Mutations in a minibinder against a fibrillarin-like methyltransferase

The target is the fibrillarin-like rRNA/tRNA 2'-O-methyltransferase.

Target sequence: MKEIFENVFEHQGRILTPNRAPGSQVYGENLMQIGGKEYRAWNPNRSKLCAAIKNGLRNNPIKYNSAILYLGASTGTTPSHLSDILVDGGIYAVEVSAHSMKTLLRLCEKRDNIIPILADARQPQSYHEVGEVDIIYEDVASPEQADILLKNSRMFLKKGGHAMIAIKSQSIDVTKKPEETYTQVKEELSKELELVEEINLEPYEKDHLFLVLKKK

Starting minibinder: MSEEERKESLEERYEKQKKVYIYQFPQLVEKAAETKEELEELEEDDDDDDDDDDDDAEEREERKERVKLQLIVIEFELLKKKGFLKKLSQ

The two are predicted to dock like this:
Amino acid sequence: MKEIFENVFEHQGRILTPNRAPGSQVYGENLMQIGGKEYRAWNPNRSKLCAAIKNGLRNNPIKYNSAILYLGASTGTTPSHLSDILVDGGIYAVEVSAHSMKTLLRLCEKRDNIIPILADARQPQSYHEVGEVDIIYEDVASPEQADILLKNSRMFLKKGGHAMIAIKSQSIDVTKKPEETYTQVKEELSKELELVEEINLEPYEKDHLFLVLKKK
Amino acid sequence: MSEEERKESLEERYEKQKKVYIYQFPQLVEKAAETKEELEELEEDDDDDDDDDDDDAEEREERKERVKLQLIVIEFELLKKKGFLKKLSQ
């Protein structure tokens, strides 16, 4: 078993995180005992970050002590793996859907480093109590993806901090080829954020591009 | 990570965790109070016996359920912040 990033492991072709809530699954994933520790299998078909890792992501800014603002937490699949990674850090998990939030709250009961926020990521002033973070992670299916990231970055992201975003081209403009949409989003983000890396998420996600960026 | 790499002074751990749990308590308490006022206003409408539009009643109930959920979510945030401070005040 090899540690490929801080608290992220590769074992027999699988990506694993150490289970912060031993004995508990989040989305039916395999629980594995390795060397006297319990690990959760991280499914690249259920997590865009895991898909990026499987597709060769080199620049992962997430540290065990990171403070992360997570936009579009949904039911908490990816946030739960981040919760495993963040031994001394934590996650502000922003989700607008009441239905998804009910499931996310059950996850928060078992994991002390996920703080739920019921809010619209387009209006970051409604959760200004978050303060400064090291990383903003965005997985929001909206034509406003770039603007959402920039607004939240201005308000919360520390200088030198990182942004991570999964761009779904069809959520932005179905009339353009995905590459044209990716170029447009990268140009808009580059006004305030420096592109560090991009990873196409196929075959795990069709028409998705994953970006890692740094705040100037 | 080795166990030695995780052993840090209490002050160092406090500063690191503070990045995640920084919230000014008065602002969150005010947010809770405003949300409670919103729920009270919505529940006063329940005393109206002339509820004769199914679409309006359904929309009003959805708003009440969302406001109730928001109170629960704010309570989670408060509890996590209080728990963090308690762990550090050994």
């Amino acid at each position: 078993m090899k540690e490929i990033f801080e608290n992220v492991f590769e074992h027999q072709g699988r990506i694993l995180t150490p289970n912060r809530a031993p004995g508990s699954q989040v989305y039916g994933e395999n629980l594995m005992q390795i060397g006297g520790k319990e690990y959760r299998a991280w499914n690249p078909n259920r997590s865009k970050l895991c898909a990026a890792i499987k597709n060769g992501l080199r620049n992962n800014p997430i540290k065990y002590n990171s403070a992360i603002l997570y936009l579009g937490a949904s039911t908490g699949t990816t946030p739960s793996h981040l919760s495993d990674i963040l031994v001394d850090g934590g996650i502000y998990a922003v989700e607008v859907s009441a239905h998804s939030m009910k499931t996310l709250l059950r996850l928060c009961e078992k994991r002390d480093n996920i703080i739920p926020i019921l809010a619209d990521a387009r209006q970051p002033q409604s959760y200004h109590e978050v303060g400064e973070v090291d990383i903003i992670y965005e997985d929001v299916a909206s034509p406003e993806q770039a603007d959402i990231l920039l607004k939240n970055s201005r308000m919360f992201l520390k200088k030198g901090g990182h942004a991570m975003i999964a761009i779904k081209s069809q959520s932005i403009d179905v009339t353009k080829k995905p590459e044209e949409t990716y170029t447009q989003v990268k140009e808009e983000l580059s006004k305030e954020l420096e592109l560090v890396e991009e990873i196409n998420l196929e075959p795990y996600e069709k028409d998705h591009l994953f970006l890692v960026l740094k705040k100037k | 990570m080795s166990e030695e790499e995780r052993k840090e002074s209490l002050e160092e751990r406090y500063e690191k965790q503070k990045k995640v749990y920084i919230y000014q308590f008065p602002q969150l308490v005010e947010k809770a109070a405003e949300t409670k006022e919103e729920l009270e206003e919505l529940e006063e409408d329940d005393d109206d016996d002339d509820d004769d539009d199914d679409d309006d009643a359904e929309e009003r109930e959805e708003r009440k359920e969302r406001v109730k959920l928001q109170l629960i979510v704010i309570e989670f945030e408060l509890l996590k912040k209080k728990g963090f401070l308690k762990k550090l005040s050994q």

All structures and binding outcomes here are computed predictions, with no affinity measurements behind them.

The first variant gives the binder histidine in place of Tyr21, threonine in place of Gln27, asparagine in place of Ile72 and leucine in place of Phe76. Tyr21 rests on target Ile115, Gln27 hydrogen-bonds to target His128, Ile72 grazes target Leu105, and Phe76 covers target Leu105, Cys108, Glu109 and Pro116. Predicted affinity decreases, so the starting design remains the parent, on which further mutations are made. Leu76 reaches only Pro116, and the Ile115 and His128 contacts go. Lost packing probably matters, though no single mutation can be blamed.

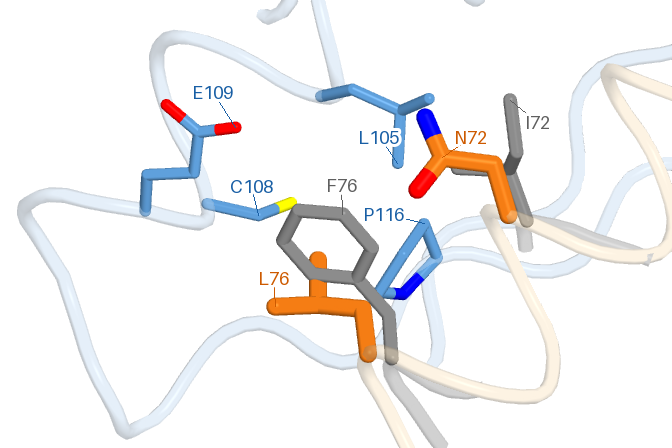
Leucine in place of Phe76 and asparagine in place of Ile72, old side chains gray and new ones orange, with target Leu105, Cys108, Glu109 and Pro116 in blue. Only one of the repeated predictions is pictured each time, with dashes for its possible hydrogen bonds; the text goes by what most predictions agree on, which may be fewer bonds.

Next, the second helix receives histidine in place of Lys81, isoleucine in place of Gly83, tyrosine in place of Phe84 and arginine in place of Lys87. Lys81 brushes target Tyr92 and Glu129, Lys87 forms a salt bridge with target Asp112, and the others make no lasting contact. The predicted effect is positive, and this variant becomes the parent. None of the new residues holds a steady contact, but the binder shifts and its Gln24 gains hydrogen bonds to Tyr92 and the Glu129 backbone. The benefit may therefore be indirect.

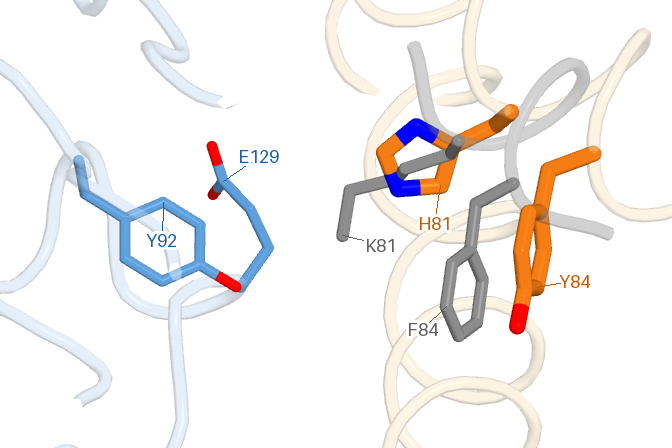
Histidine in place of Lys81 and tyrosine in place of Phe84, with target Tyr92 and Glu129.

The third variant has lysine in place of Gln17, a first-helix residue with no steady target contact. Predicted affinity increases, and Lys17 is carried into the new parent. It makes no steady contact either. However, binder Lys19 now hydrogen-bonds to the backbone of target Val130 and Glu132, and binder Tyr23 to that of target His128, while some contacts elsewhere lapse. The first helix may be better seated, though how Lys17 would cause this is unclear.

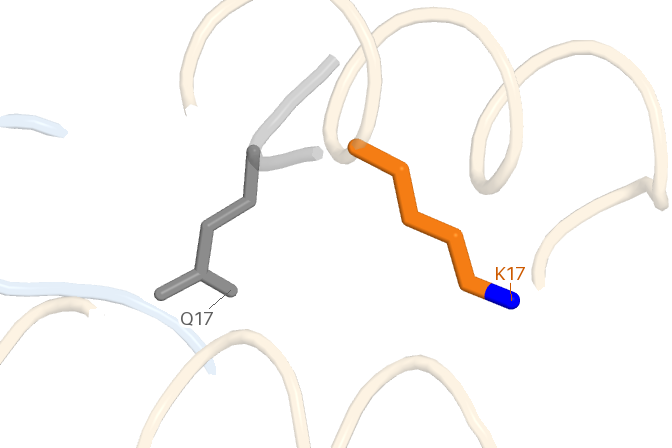
Lysine in place of Gln17, with the old binder overlaid on the new pose and no target residue near enough to draw.

Now consider lysine in place of Glu77, which lies against target Ile115 and near the like charge of target Glu129. This variant comes out far behind in the prediction and is dropped. Lys77 keeps the packing and forms a salt bridge with Glu129, but the backbone bonds of binder Lys19 and Tyr23 disappear. A locally attractive charge pair may be unsettling the other helix.

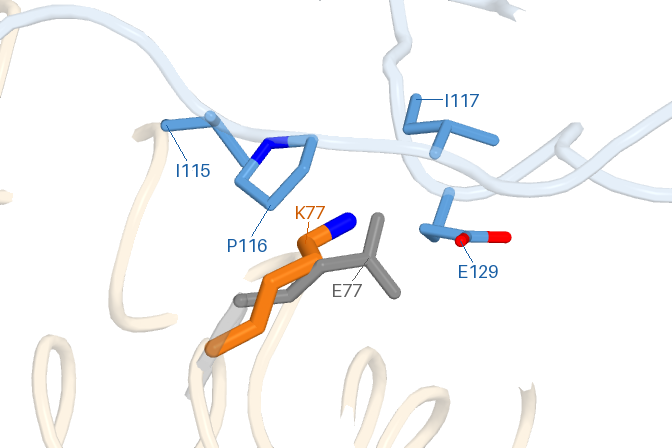
Lysine in place of Glu77, with target Ile115, Pro116, Ile117 and Glu129.

The fifth variant combines proline in place of Glu5, phenylalanine in place of Lys19, alanine in place of Leu28 and isoleucine in place of Phe76. Glu5 has no steady partner, Lys19 binds the target backbone, Leu28 touches target Glu129, and Phe76 covers the patch around target Leu105. The set is predicted to diminish binding greatly, and the parent stands. In a different pose, Phe19 and Ala28 lose contact, while Ile76 trades target Cys108 and Glu109 for Met101 and Leu118. Phenylalanine cannot donate lysine's side-chain hydrogen bonds, one plausible cost among several.

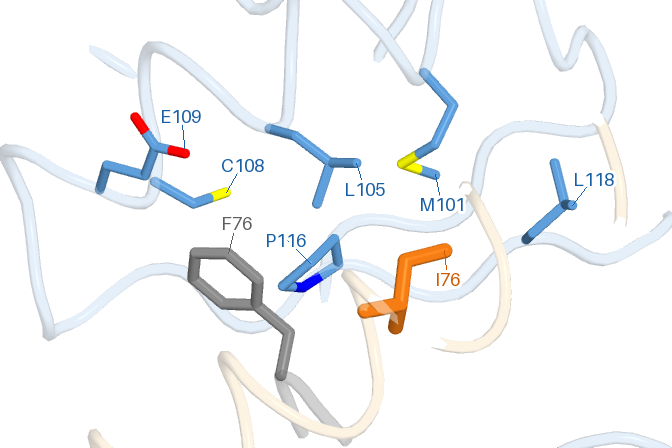
Isoleucine in place of Phe76, with target Met101, Leu105, Cys108, Glu109, Pro116 and Leu118.

Another variant has glutamine in place of Arg6, valine in place of Gln24, aspartate in place of Lys31 and asparagine in place of Val73. Arg6 holds no contact, Gln24 bonds to target Tyr92 and nearby backbone, and Lys31 pairs with target Glu129. Val73 nestles among target Met101, Leu105, Pro116, Ile117 and Leu118. Predicted affinity decreases sharply, and nothing is kept. No reliable pose emerges, but a polar amide in a hydrophobic patch and an acid near Glu129 are both likely liabilities.

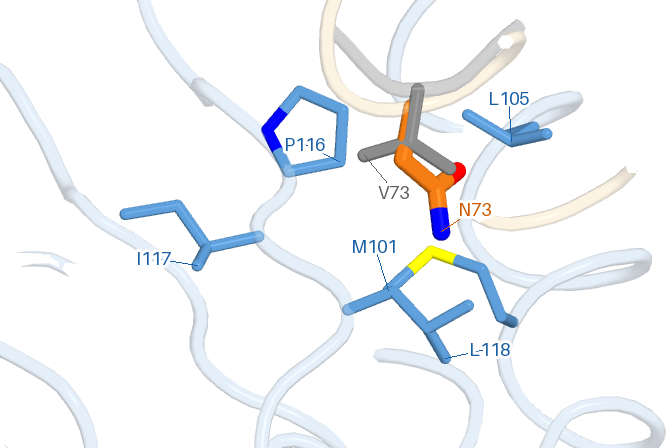
Asparagine in place of Val73, overlaid on the parent's pose, with target Met101, Leu105 and Pro116 through Leu118.

The seventh variant adds only a hydroxyl, with tyrosine in place of Phe76, the ring lying across target Leu105, Cys108, Glu109 and Pro116. The predicted effect is strongly negative, so phenylalanine stays. Tyr76 leaves Cys108 and Glu109 and bonds to the backbone of target Leu118. The binder shifts, and its Lys19 and Tyr23 lose their backbone bonds. The hydroxyl apparently finds a partner at the expense of the wider fit.

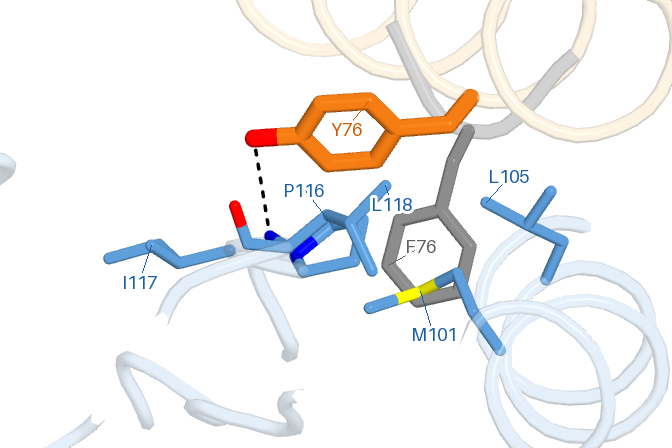
Tyrosine in place of Phe76, with the old binder overlaid on the new pose, beside target Met101, Leu105 and Pro116 through Leu118.

Tyrosine in place of Phe76 next appears with lysine in place of both Arg6 and Glu8, and glycine in place of Gln27. The two loop residues have no steady contacts, whereas Gln27 touches target His128 and Glu129. This variant falls well behind in the prediction and is set aside. Tyr76 keeps the old ring's partners and bonds to the backbone of target Cys108 and Glu109, yet the pose shifts and the backbone bonds of binder Lys19 and Tyr23 break. Gly27 makes no contact and may also loosen its helix.

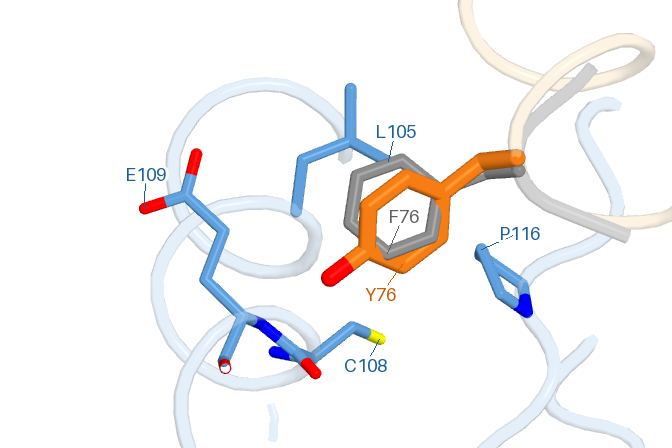
Tyrosine in place of Phe76, with target Leu105, Cys108, Glu109 and Pro116.

The ninth variant has methionine in place of Gln70, which both leans on target Leu118 and hydrogen-bonds to its backbone. A large decrease in affinity is predicted, and the parent is retained. Met70 preserves the packing but loses the bond. Glutamine's amide probably matters because it satisfies a polar backbone group beside a hydrophobic surface.

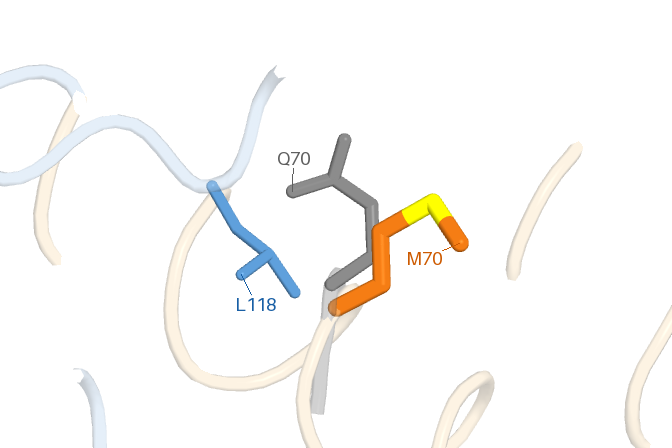
Methionine in place of Gln70, with target Leu118.

Arginine in place of Lys18 preserves the charge at a position without steady target contact. It is predicted to diminish binding and is not adopted. Arg18 also makes no contact, but neighboring Lys19 and Tyr23 lose their bonds to the target backbone. The contacts do not show why so mild a change has this effect.

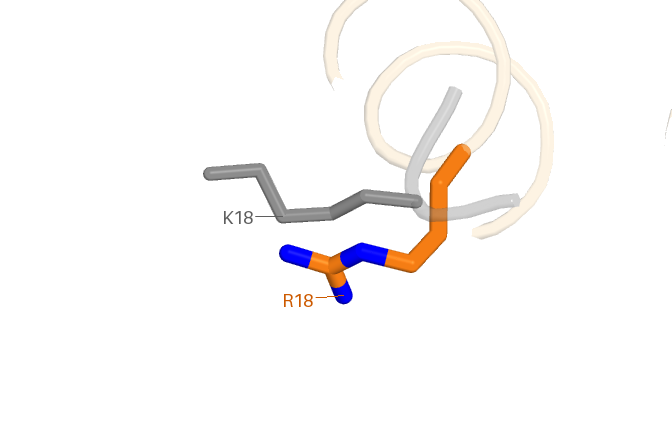
Arginine in place of Lys18, with no target residue near enough to draw.

The next mutation is phenylalanine in place of Lys31, which bonds to the backbone of target Ser126 and forms a salt bridge with target Glu129. The predicted effect is large and negative, so Lys31 remains. Phe31 finds no steady partner, the binder shifts, and its Lys19 and Tyr23 again lose their backbone bonds. This polar site seems to call for a positively charged hydrogen-bond donor.

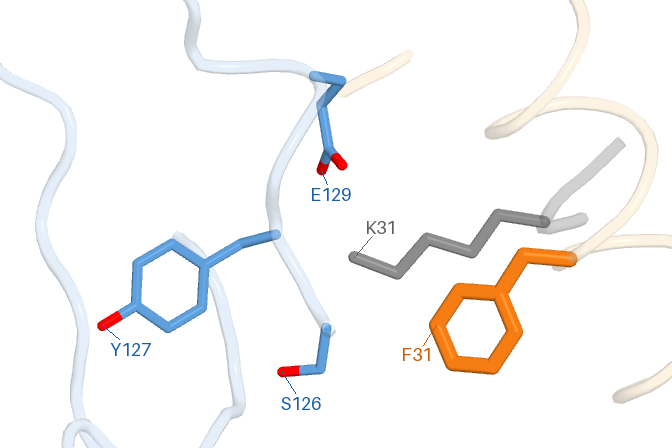
Phenylalanine in place of Lys31, with target Ser126, Tyr127 and Glu129.

The twelfth variant carries asparagine in place of Glu5, alanine in place of Tyr23, glutamine in place of Arg66 and tyrosine in place of Phe76. Glu5 is free of the target, Tyr23 touches target His128, Glu129 and Gly131, Arg66 bonds to the backbone of target Val96, and Phe76 covers its usual patch. Predicted affinity decreases steeply, leaving the parent unchanged. The pose differs, Ala23 and Gln66 lose contact, and Tyr76 bonds to the backbone of target Leu118. Since Tyr76 alone is costly, the share of the others is uncertain.

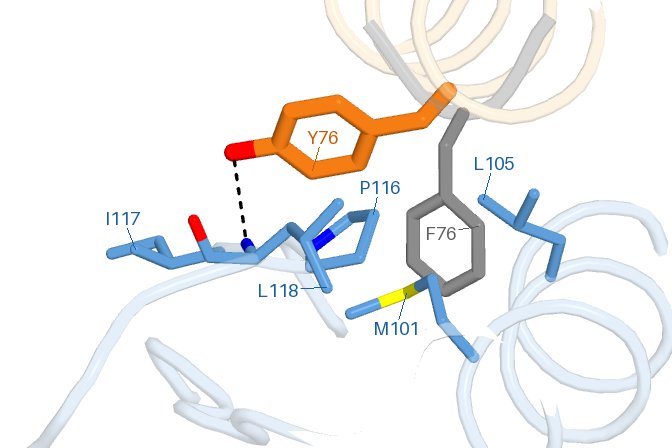
Tyrosine in place of Phe76, with the old binder overlaid on the new pose, near target Met101, Leu105 and Pro116 through Leu118.

Now take isoleucine in place of Gln24, valine in place of both Ile72 and Arg87, and tyrosine in place of Phe76. Gln24 bonds to target Tyr92, Glu129 and Val130, while Ile72 grazes and Phe76 covers target Leu105. In this parent, Arg87 pairs with target Asp112, close to target Arg20. The prediction puts the variant far behind, and it is discarded. Ile24 only rests against Glu129, Val87 makes no contact, and Tyr76 bonds to target Glu109. That new bond appears not to offset the polar contacts lost.

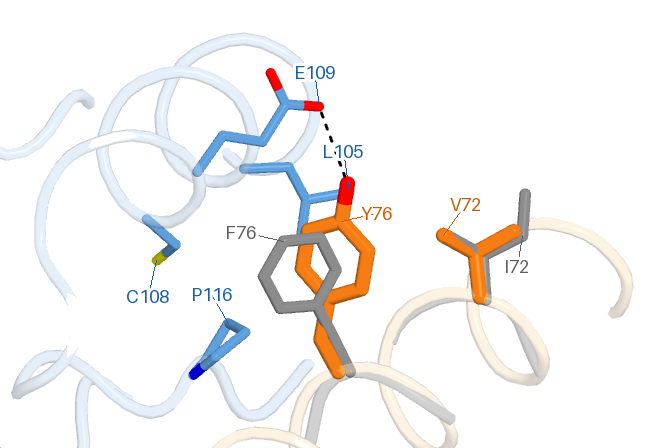
Tyrosine in place of Phe76 and valine in place of Ile72, with target Leu105, Cys108, Glu109 and Pro116.

The fourteenth variant has arginine in place of Met1, methionine in place of Val73, isoleucine in place of Glu77 and tyrosine in place of Lys80. Met1 has no steady contact here, Val73 fills the hydrophobic patch, Glu77 touches target Ile115, and Lys80 bonds to the backbone of target Cys108, Arg111 and Ile114. These mutations are predicted to diminish binding severely and are not kept. No dependable pose is found. Methionine may crowd the patch, and tyrosine is unlikely to replace a lysine amine that serves several carbonyls.

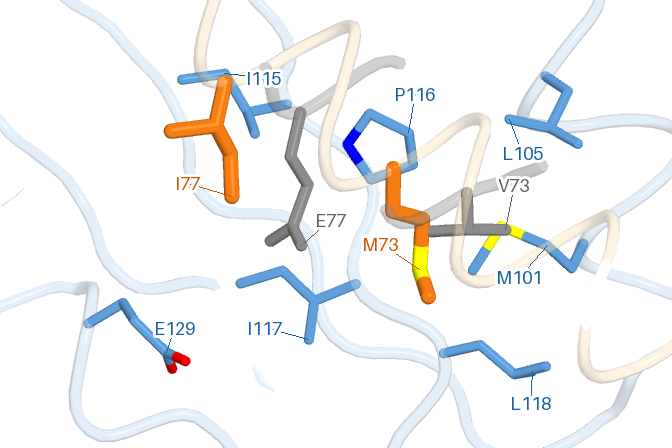
Methionine in place of Val73 and isoleucine in place of Glu77, with target Met101, Leu105, Ile115 through Leu118, and Glu129.

Phenylalanine in place of Leu69 enlarges a side chain that sits against target Ala98, Met101 and Leu118. Predicted affinity decreases greatly, and leucine stays. The complex cannot be modelled with confidence, which suggests that the rigid ring is too bulky for this site.

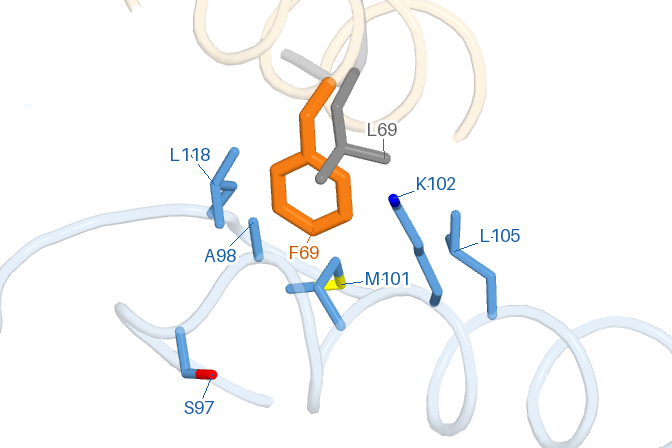
Phenylalanine in place of Leu69, overlaid on the parent's pose, with target Ala98, Met101, Lys102, Leu105 and Leu118.

Next comes glutamate in place of Tyr23, which bonds to the backbone of target His128 and lies on target Glu129 and Gly131. The predicted effect is negative, and the parent is kept. Glu23 makes no steady contact, and binder Lys19 and Gln24 lose hydrogen bonds, although the binder's N-terminal region gains some contacts. A carboxylate probably suits this acidic stretch poorly.

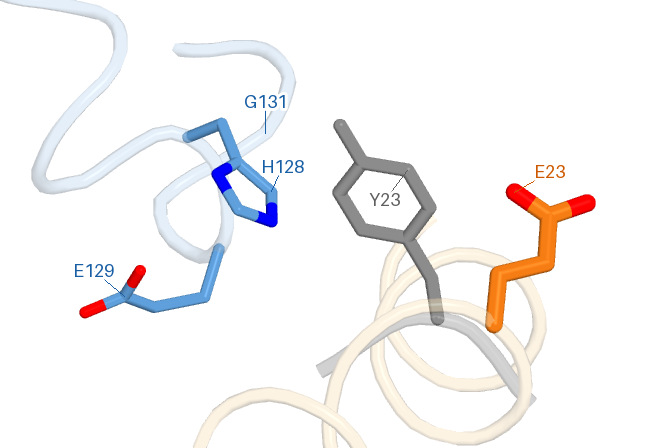
Glutamate in place of Tyr23, with target His128, Glu129 and Gly131.

The seventeenth variant has serine in place of Arg6, glutamate in place of both Arg66 and His81, and asparagine in place of Lys80. Arg6 has no steady partner, Arg66 and Lys80 bond to the target backbone, and His81 now rests on target Ile115. It comes out far behind in the prediction and is dropped. With no trustworthy pose, the cause is uncertain, but glutamate cannot donate Arg66's bond and asparagine probably lacks Lys80's reach.

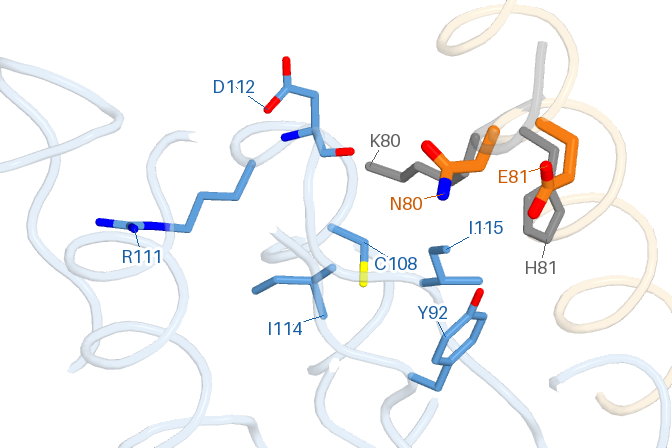
Asparagine in place of Lys80 and glutamate in place of His81, overlaid on the parent's pose, with target Tyr92, Cys108, Arg111, Asp112, Ile114 and Ile115.

The best design is thus the third variant, carrying Lys17, His81, Ile83, Tyr84 and Arg87. Its interface is confidently modelled, and it comes out far ahead of the start in the prediction.

Final minibinder: MSEEERKESLEERYEKKKKVYIYQFPQLVEKAAETKEELEELEEDDDDDDDDDDDDAEEREERKERVKLQLIVIEFELLKHKIYLKRLSQ

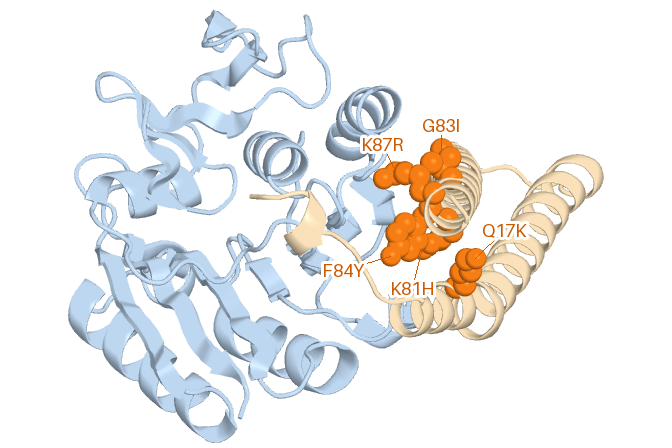
The final complex, with the target pale blue, the binder pale orange and side chains that differ from the start as orange spheres.

The predictions favor a closely fitted hydrophobic center on the binder's second helix, with Leu69, Val73 and Phe76 against the target surface formed by Met101, Leu105, Pro116 and Leu118. Around it they favor long hydrogen-bond donors that reach the target backbone, namely binder Arg66, Gln70 and Lys80. On the first helix, Lys19, Tyr23, Gln24, Gln27 and Lys31 supply polar contacts along target Ser126 through Glu132, with Lys17 apparently helping indirectly. Single mutations argue against a ring at binder positions 31 or 69, methionine at 70, a hydroxyl on the ring at 76, an acid at 23, lysine at 77 and arginine at 18. Evidence for the other positions rests on modelled contacts and combined mutations. Above all, the predictions favor keeping both helices seated over gaining one new hydrogen bond or salt bridge.